# Minibinder variants against a bacterial KTSC domain-containing protein

Target, a bacterial KTSC domain-containing protein: MEPYKNIDGDSGVSAYEIGTDFIRVQFSSGAIYLYTYTSAGEANIEHMKVLARQGNGLNSFINTNVRKLYERRER

Starting binder: SMSLADAVRAGDEREAMRRLGDAVREAVRRGLLNRREAIRFLYATFDEILTDLRRRGKMSRREGTQFAQRFAPFANRVLASLQ

Structure prediction before any mutation:
């Protein structure tokens, strides 16, 4: 997984992994959630990929737009 | 003419987004982009705007998060209009 830059300094996201049709997000709690095109829609996944690479706003986006749209909790 | 990032910096976000939406709809109408490519184009443009404004020191962390929140429903409206 790639470390999340967390340039805002106070995000609940610690790491992420990007694939063609998914993003896996690790939270500071240690929890890992898988978000896929199927579970969250292609537009939401592409949006999350941008925020993950930017290192800002990913946690807020998740809580506002995809809170329950993970395919599964992996940890 | 003003680039999309310049328009957002100048506070003309609504106009910048209108221009982006028009460009995407036209490209799809002309067969230059399919739906998947339109999604990718929208989010590549979003990334470019964020990167440019952050690089220039023209967008705070909070402003960036707020822009991201506004971009999602805009992008969804553009994509819905392609049907």

All structures and binding outcomes were computed, and none was measured experimentally.

## 1. p.Ile39Thr and p.Thr51Gln

Together, p.Ile39Thr and p.Thr51Gln in binder helix 3 greatly impaired predicted binding relative to the start. Ile39 had rested against target Glu42 and Glu46, whereas threonine met Glu42 and Ala43. Gln51 lacked the hydrogen bond from Thr51 to target Gln54, and binder Arg40 lost its salt bridges. Either substitution could have been responsible.

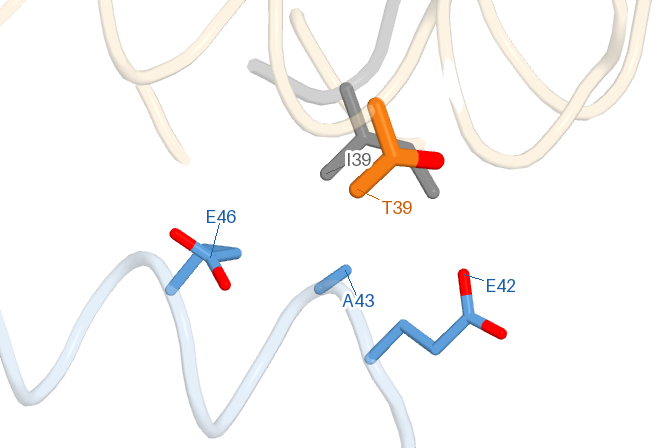
The p.Ile39Thr site beside target Glu42, Ala43 and Glu46, with the old side chain gray, the new one orange and target residues blue. These views use one predicted model apiece and draw its polar contacts as dashes; the description keeps to bonds found in a majority of the models.

## 2. p.Ile39Arg and p.Ala68Ser

Change: p.Ile39Arg with p.Ala68Ser. Predicted hold on the target: far looser. Binder Ala68, in helix 4, had touched target Leu51, so both substitutions put polar groups at nonpolar packing positions. The variant could not be placed reliably, leaving its contacts unknown.

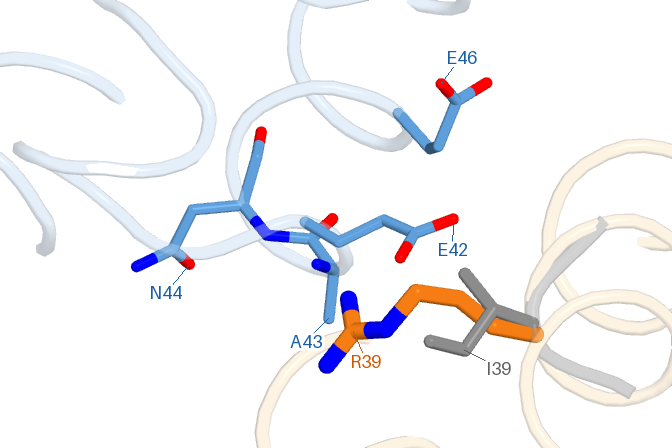
The p.Ile39Arg site, overlaid on the earlier pose, with target Glu42, Ala43, Asn44 and Glu46.

## 3. p.Phe46Ile and p.Ala72Leu

Variant: p.Phe46Ile with p.Ala72Leu. Computed verdict: strongly destabilizing for binding. Phe46, in binder helix 3, had lain against target His47, Val50 and Leu51; isoleucine made no steady contact, perhaps because it branches so near the backbone. Leu72 in helix 4 reached target Ala43 and Phe61, where alanine had only grazed the surface, but the pair still fared poorly.

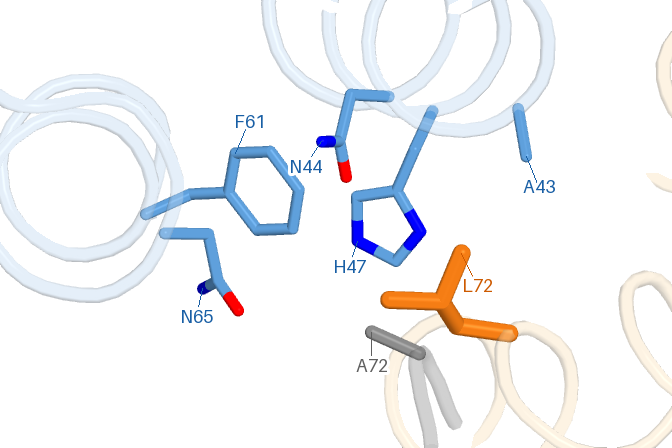
The p.Ala72Leu site with target Ala43, Asn44, His47, Phe61 and Asn65.

## 4. p.Asp47Leu and p.Arg61His

Per the model, p.Asp47Leu with p.Arg61His probably impaired recognition of the target. Leucine in helix 3 packed against target Val50, Arg53 and Gln54 but could not reproduce aspartate's hydrogen bond to Gln54. Histidine in helix 4 still touched target Ile7, while losing arginine's hydrogen bond to that residue's backbone and its contact with Asp8. Fewer polar links may have contributed.

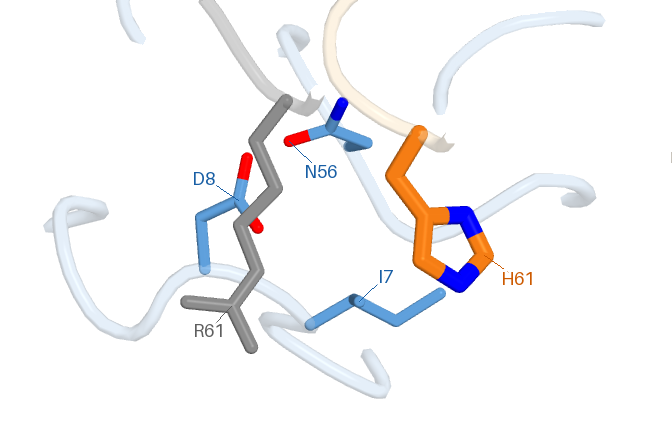
The p.Arg61His site with target Ile7, Asp8 and Asn56.

## 5. p.Arg40Ala and p.Phe71Ile

Combining p.Arg40Ala and p.Phe71Ile severely impaired predicted binding and left no dependable pose. Arg40, in binder helix 3, had hydrogen-bonded to target Tyr37 and formed salt bridges with Glu42 and Glu46, none of which a methyl group can supply. Binder Phe71 had no steady target contact, though replacing it might have disturbed helix 4.

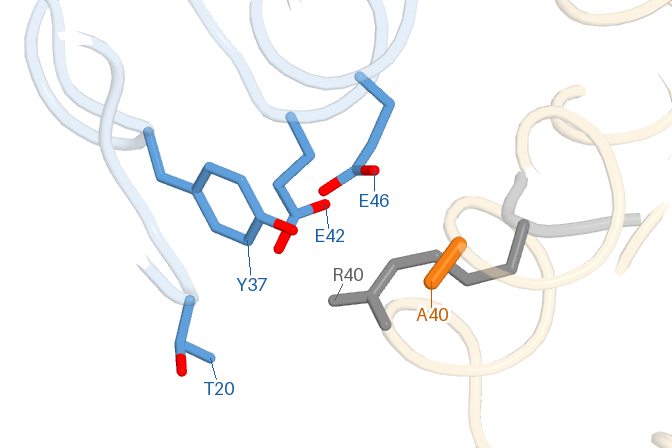
The p.Arg40Ala site with target Thr20, Tyr37, Glu42 and Glu46.

## 6. p.Tyr43Val

Change: p.Tyr43Val. Predicted hold: looser. This helix 3 tyrosine had covered target Ala43, Glu46 and His47 and hydrogen-bonded to His47. Valine kept only the packing against Glu46 and His47, and binder Ile39 lost touch with target Glu46. Valine was probably too short, despite new contacts from binder Phe71 and Ala72.

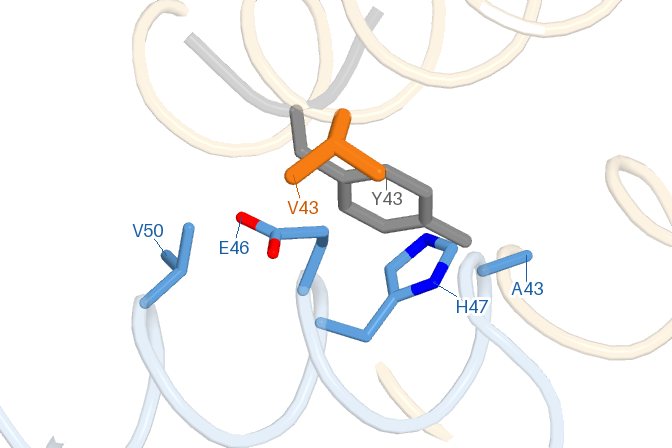
The p.Tyr43Val site with target Ala43, Glu46, His47 and Val50.

## 7. p.Ile39Asn

Variant: p.Ile39Asn. Computed verdict: strongly destabilizing for binding, with no trustworthy placement. This lone substitution suggested that the binder needed a nonpolar group here, presumably to lie along the carbon stems of target Glu42 and Glu46.

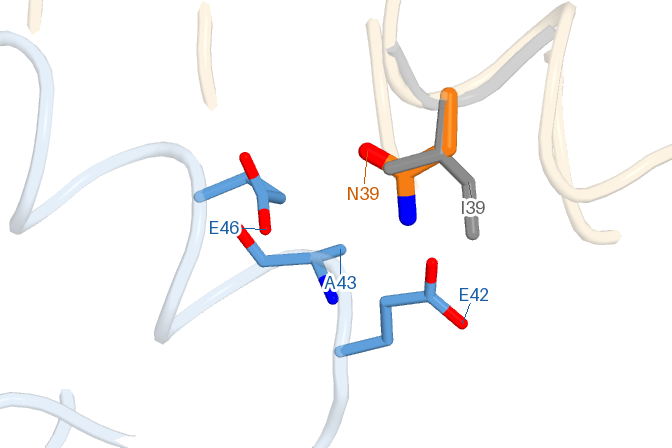
The p.Ile39Asn site, overlaid on the earlier pose, with target Glu42, Ala43 and Glu46.

## 8. p.Ile39Val

Per the model, p.Ile39Val probably left recognition intact. Valine met target Glu42 and Glu46 as isoleucine had, so a smaller branched hydrocarbon apparently sufficed. The start remained the best design so far.

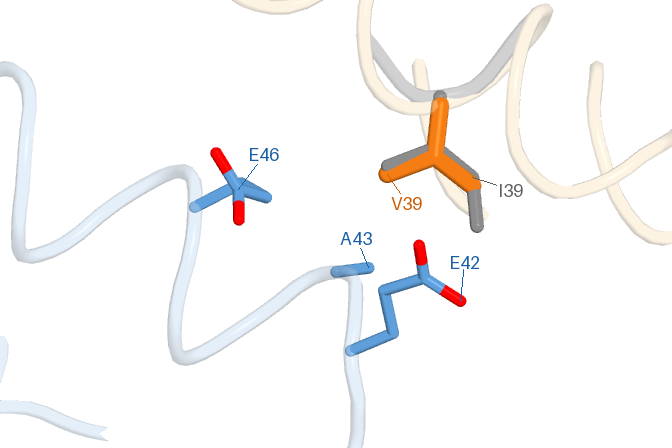
The p.Ile39Val site with target Glu42, Ala43 and Glu46.

## 9. p.Ile39Arg and p.Phe46Glu

The pair p.Ile39Arg and p.Phe46Glu sharply reduced predicted binding, and no reliable complex emerged. Both replaced hydrophobic contacts with charges. Burying glutamate beside target Val50 and Leu51 would probably be costly, but its effect was not separated from that of binder Arg39.

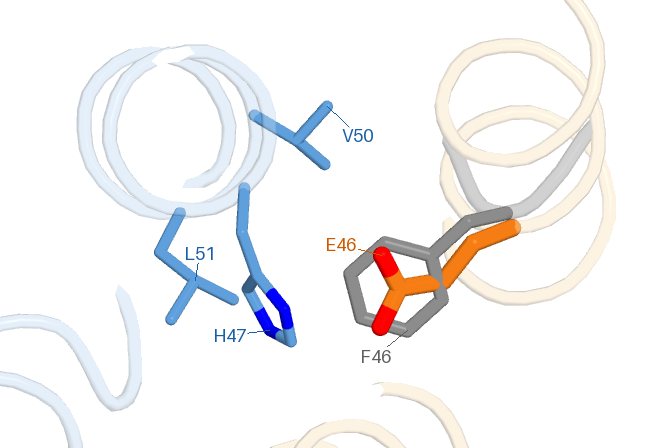
The p.Phe46Glu site, overlaid on the earlier pose, with target His47, Val50 and Leu51.

## 10. p.Tyr43Trp and p.Ala68Arg

Change: p.Tyr43Trp with p.Ala68Arg. Predicted hold: far looser. The enlarged side chains might have crowded target His47 and Leu51, which tyrosine and alanine had respectively touched, but the pose was too uncertain to tell.

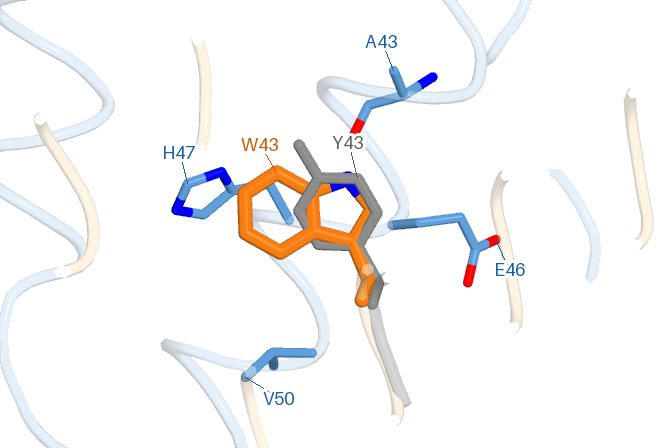
The p.Tyr43Trp site, overlaid on the earlier pose, with target Ala43, Glu46, His47 and Val50.

## 11. p.Tyr43Met

Variant: p.Tyr43Met. Computed verdict: roughly neutral for binding. Methionine lay against target Glu46 and His47 without tyrosine's hydrogen bond, which therefore seemed dispensable. Valine had touched the same residues and fared worse, so methionine's length and flexibility may have given a better fit.

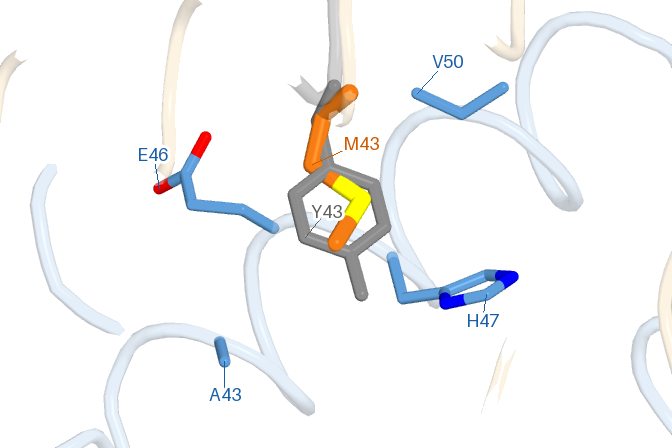
The p.Tyr43Met site with target Ala43, Glu46, His47 and Val50.

## 12. p.Arg40Tyr and p.Asp47Thr

Per the model, p.Arg40Tyr with p.Asp47Thr probably impaired recognition severely. A rigid ring replaced the flexible cation beside target Glu42 and Glu46, and threonine replaced a hydrogen-bond partner of target Gln54. Without a credible pose, the cause stayed unresolved.

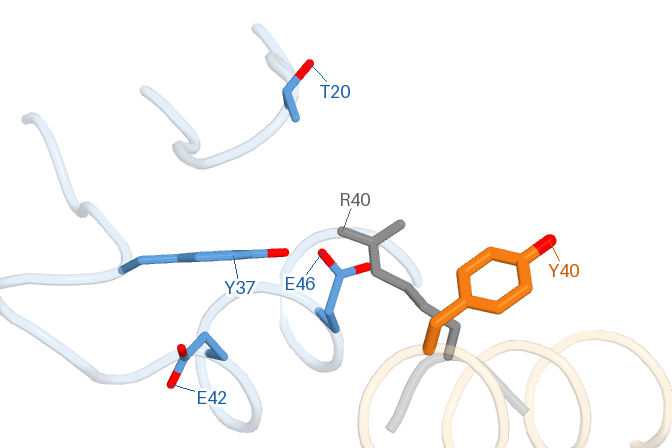
The p.Arg40Tyr site with target Thr20, Tyr37, Glu42 and Glu46.

## 13. p.Asp47Trp

The substitution p.Asp47Trp hardly moved predicted binding. Tryptophan traded aspartate's contact with target Val50 and hydrogen bond to Gln54 for packing against Arg53 and Gln54. Binder Arg40 also lost its salt bridges, suggesting that they were either inessential or offset by new packing.

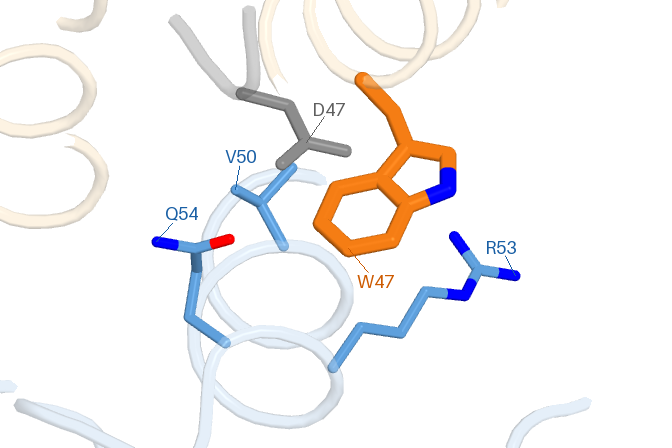
The p.Asp47Trp site with target Val50, Arg53 and Gln54.

## 14. p.Arg40Glu

Change: p.Arg40Glu. Predicted hold: far looser. Glutamate kept none of arginine's contacts, and binder Arg36 stopped packing against target Glu42. Repulsion from target Glu42 and Glu46 was the likely explanation.

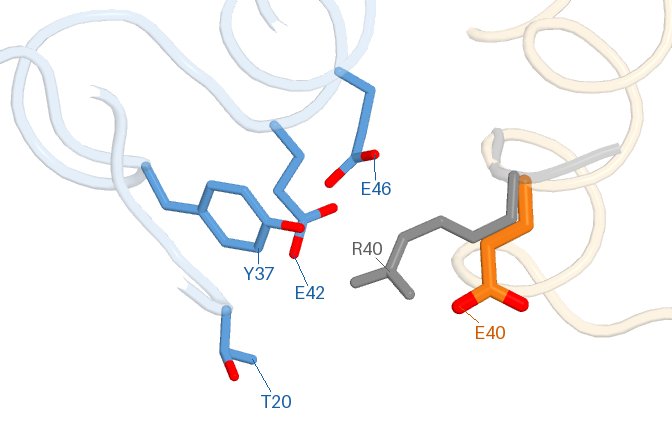
The p.Arg40Glu site with target Thr20, Tyr37, Glu42 and Glu46.

## 15. p.Arg40Met and p.Arg54Met

Variant: p.Arg40Met with p.Arg54Met. Computed verdict: roughly neutral for binding. Met40 gave up arginine's polar interactions but still leaned on target Glu46, while helix 3 position 54 only brushed the target before and after. A long, flexible chain at binder position 40 seemed adequate without a positive charge, at least in this pairing.

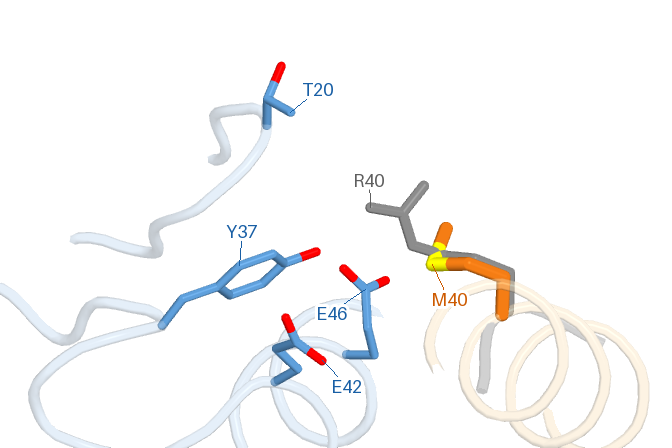
The p.Arg40Met site with target Thr20, Tyr37, Glu42 and Glu46.

## 16. p.Phe46Leu

Per the model, p.Phe46Leu probably enhanced recognition, and it was carried forward as the best design so far. Of target His47, Val50 and Leu51, leucine retained only Val50. Binder Arg36 gained packing against target Tyr37, but the Arg40 salt bridge to target Glu42 disappeared, as did hydrogen bonds to target His47 and Ile7. These contacts did not explain the gain; the smaller side chain may have let the helix seat more comfortably.

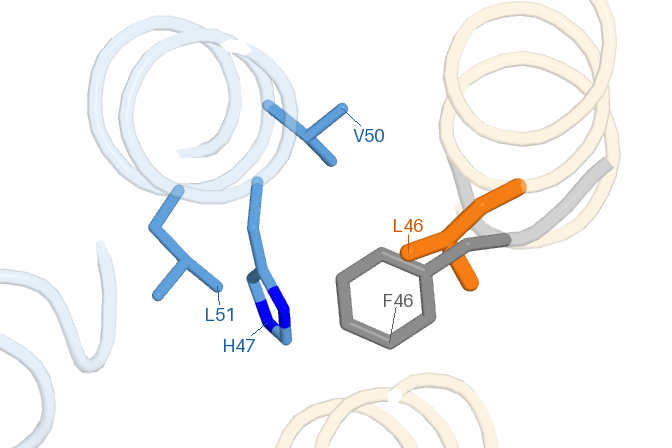
The p.Phe46Leu site with target His47, Val50 and Leu51.

## 17. p.Ile39Gln and p.Asn76Asp

Adding p.Ile39Gln and p.Asn76Asp to the Leu46 design greatly impaired predicted binding. The binder adopted a different pose: Gln39 hydrogen-bonded to target His47 and Gln54, abandoning isoleucine's place on Glu42, Ala43 and Glu46. Position 76 in helix 4 stayed marginal. The result fitted a nonpolar preference at position 39 without isolating it.

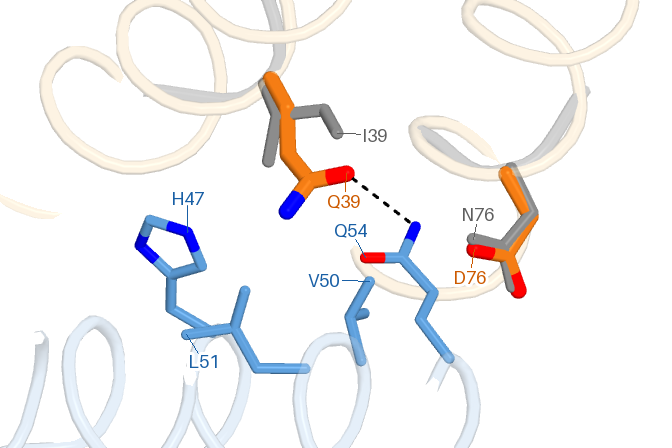
The p.Ile39Gln and p.Asn76Asp sites, with the old binder overlaid on the new pose, beside target His47, Val50, Leu51 and Gln54.

## 18. p.Arg54Leu

Change: p.Arg54Leu. Predicted hold: about the same as for the best design so far. Both side chains merely skimmed target Gln54, consistent with a peripheral position, and the substitution was not kept.

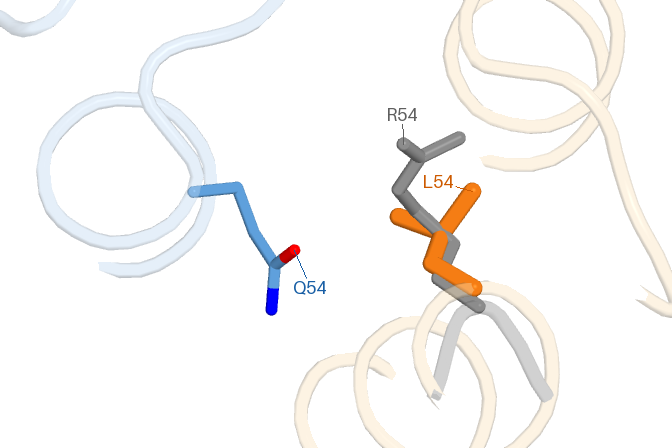
The p.Arg54Leu site with target Gln54.

## 19. p.Arg9Ala and p.Arg61Gly

Variant: p.Arg9Ala with p.Arg61Gly. Computed verdict: stabilizing for binding relative to the Leu46 design, and both were kept. Position 9 in binder helix 1 made no steady target contact in either form. Gly61 lost arginine's packing against target Ile7 but preserved its own backbone hydrogen bond to target Asn56. The contacts offered no clear reason for the gain, and neither substitution could be credited alone.

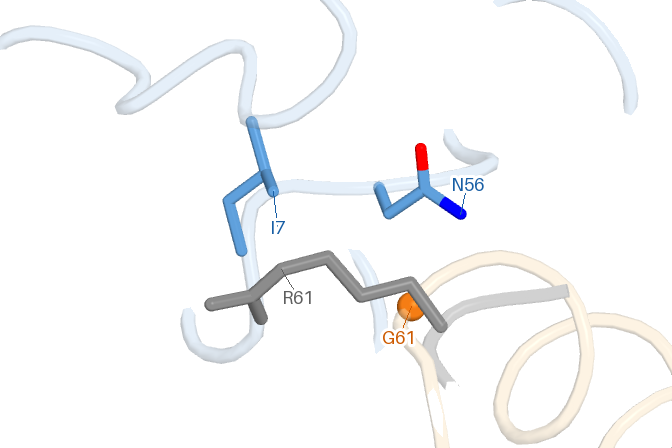
The p.Arg61Gly site with target Ile7 and Asn56.

## Final design and what the predictions favored

The best design overall carried p.Arg9Ala, p.Phe46Leu and p.Arg61Gly. Its interface was confidently modelled, and its predicted binding was far better than that of the start.

Final binder: SMSLADAVAAGDEREAMRRLGDAVREAVRRGLLNRREAIRFLYATLDEILTDLRRRGKMSGREGTQFAQRFAPFANRVLASLQ

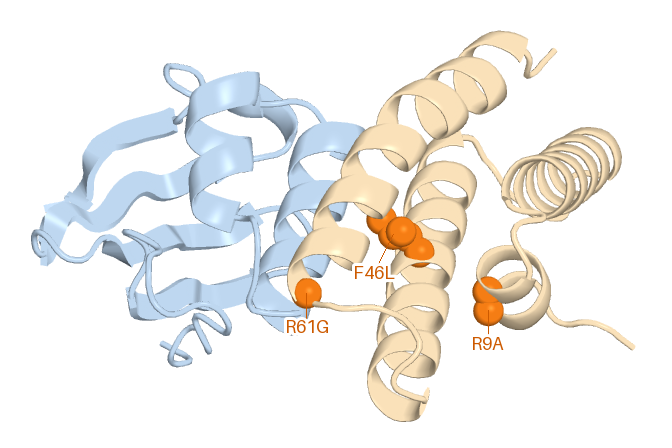
The final complex, with the target pale blue, the binder pale orange and side chains that differ from the start as orange spheres.

The predictions favored binder helix 3 lying along the target's helical surface from Glu42 to Gln54. At the centre, they preferred isoleucine or valine at binder position 39, tyrosine or methionine at 43, and leucine over phenylalanine at 46, against target Val50.

At one end, binder Arg36 and Arg40 paired with target Glu42 and Glu46, respectively, and both touched Tyr37, although methionine appeared tolerable at 40. At the other, binder Asp47 and Thr51 hydrogen-bonded to target Gln54 while Leu50 packed against it; position 47 also accepted tryptophan. Helix 4 engaged the target's loop residue Asn56 through Thr65 and the backbone of Gly61, a position that needed no side chain in the final design.

The clearest things to avoid in the binder were a polar residue at 39, an acid at 40 and short, branched valine at 43. Isoleucine or glutamate at 46, alanine or tyrosine at 40, tryptophan at 43 and serine or arginine at 68 also accompanied much weaker predicted binding, but each was tried only alongside another substitution.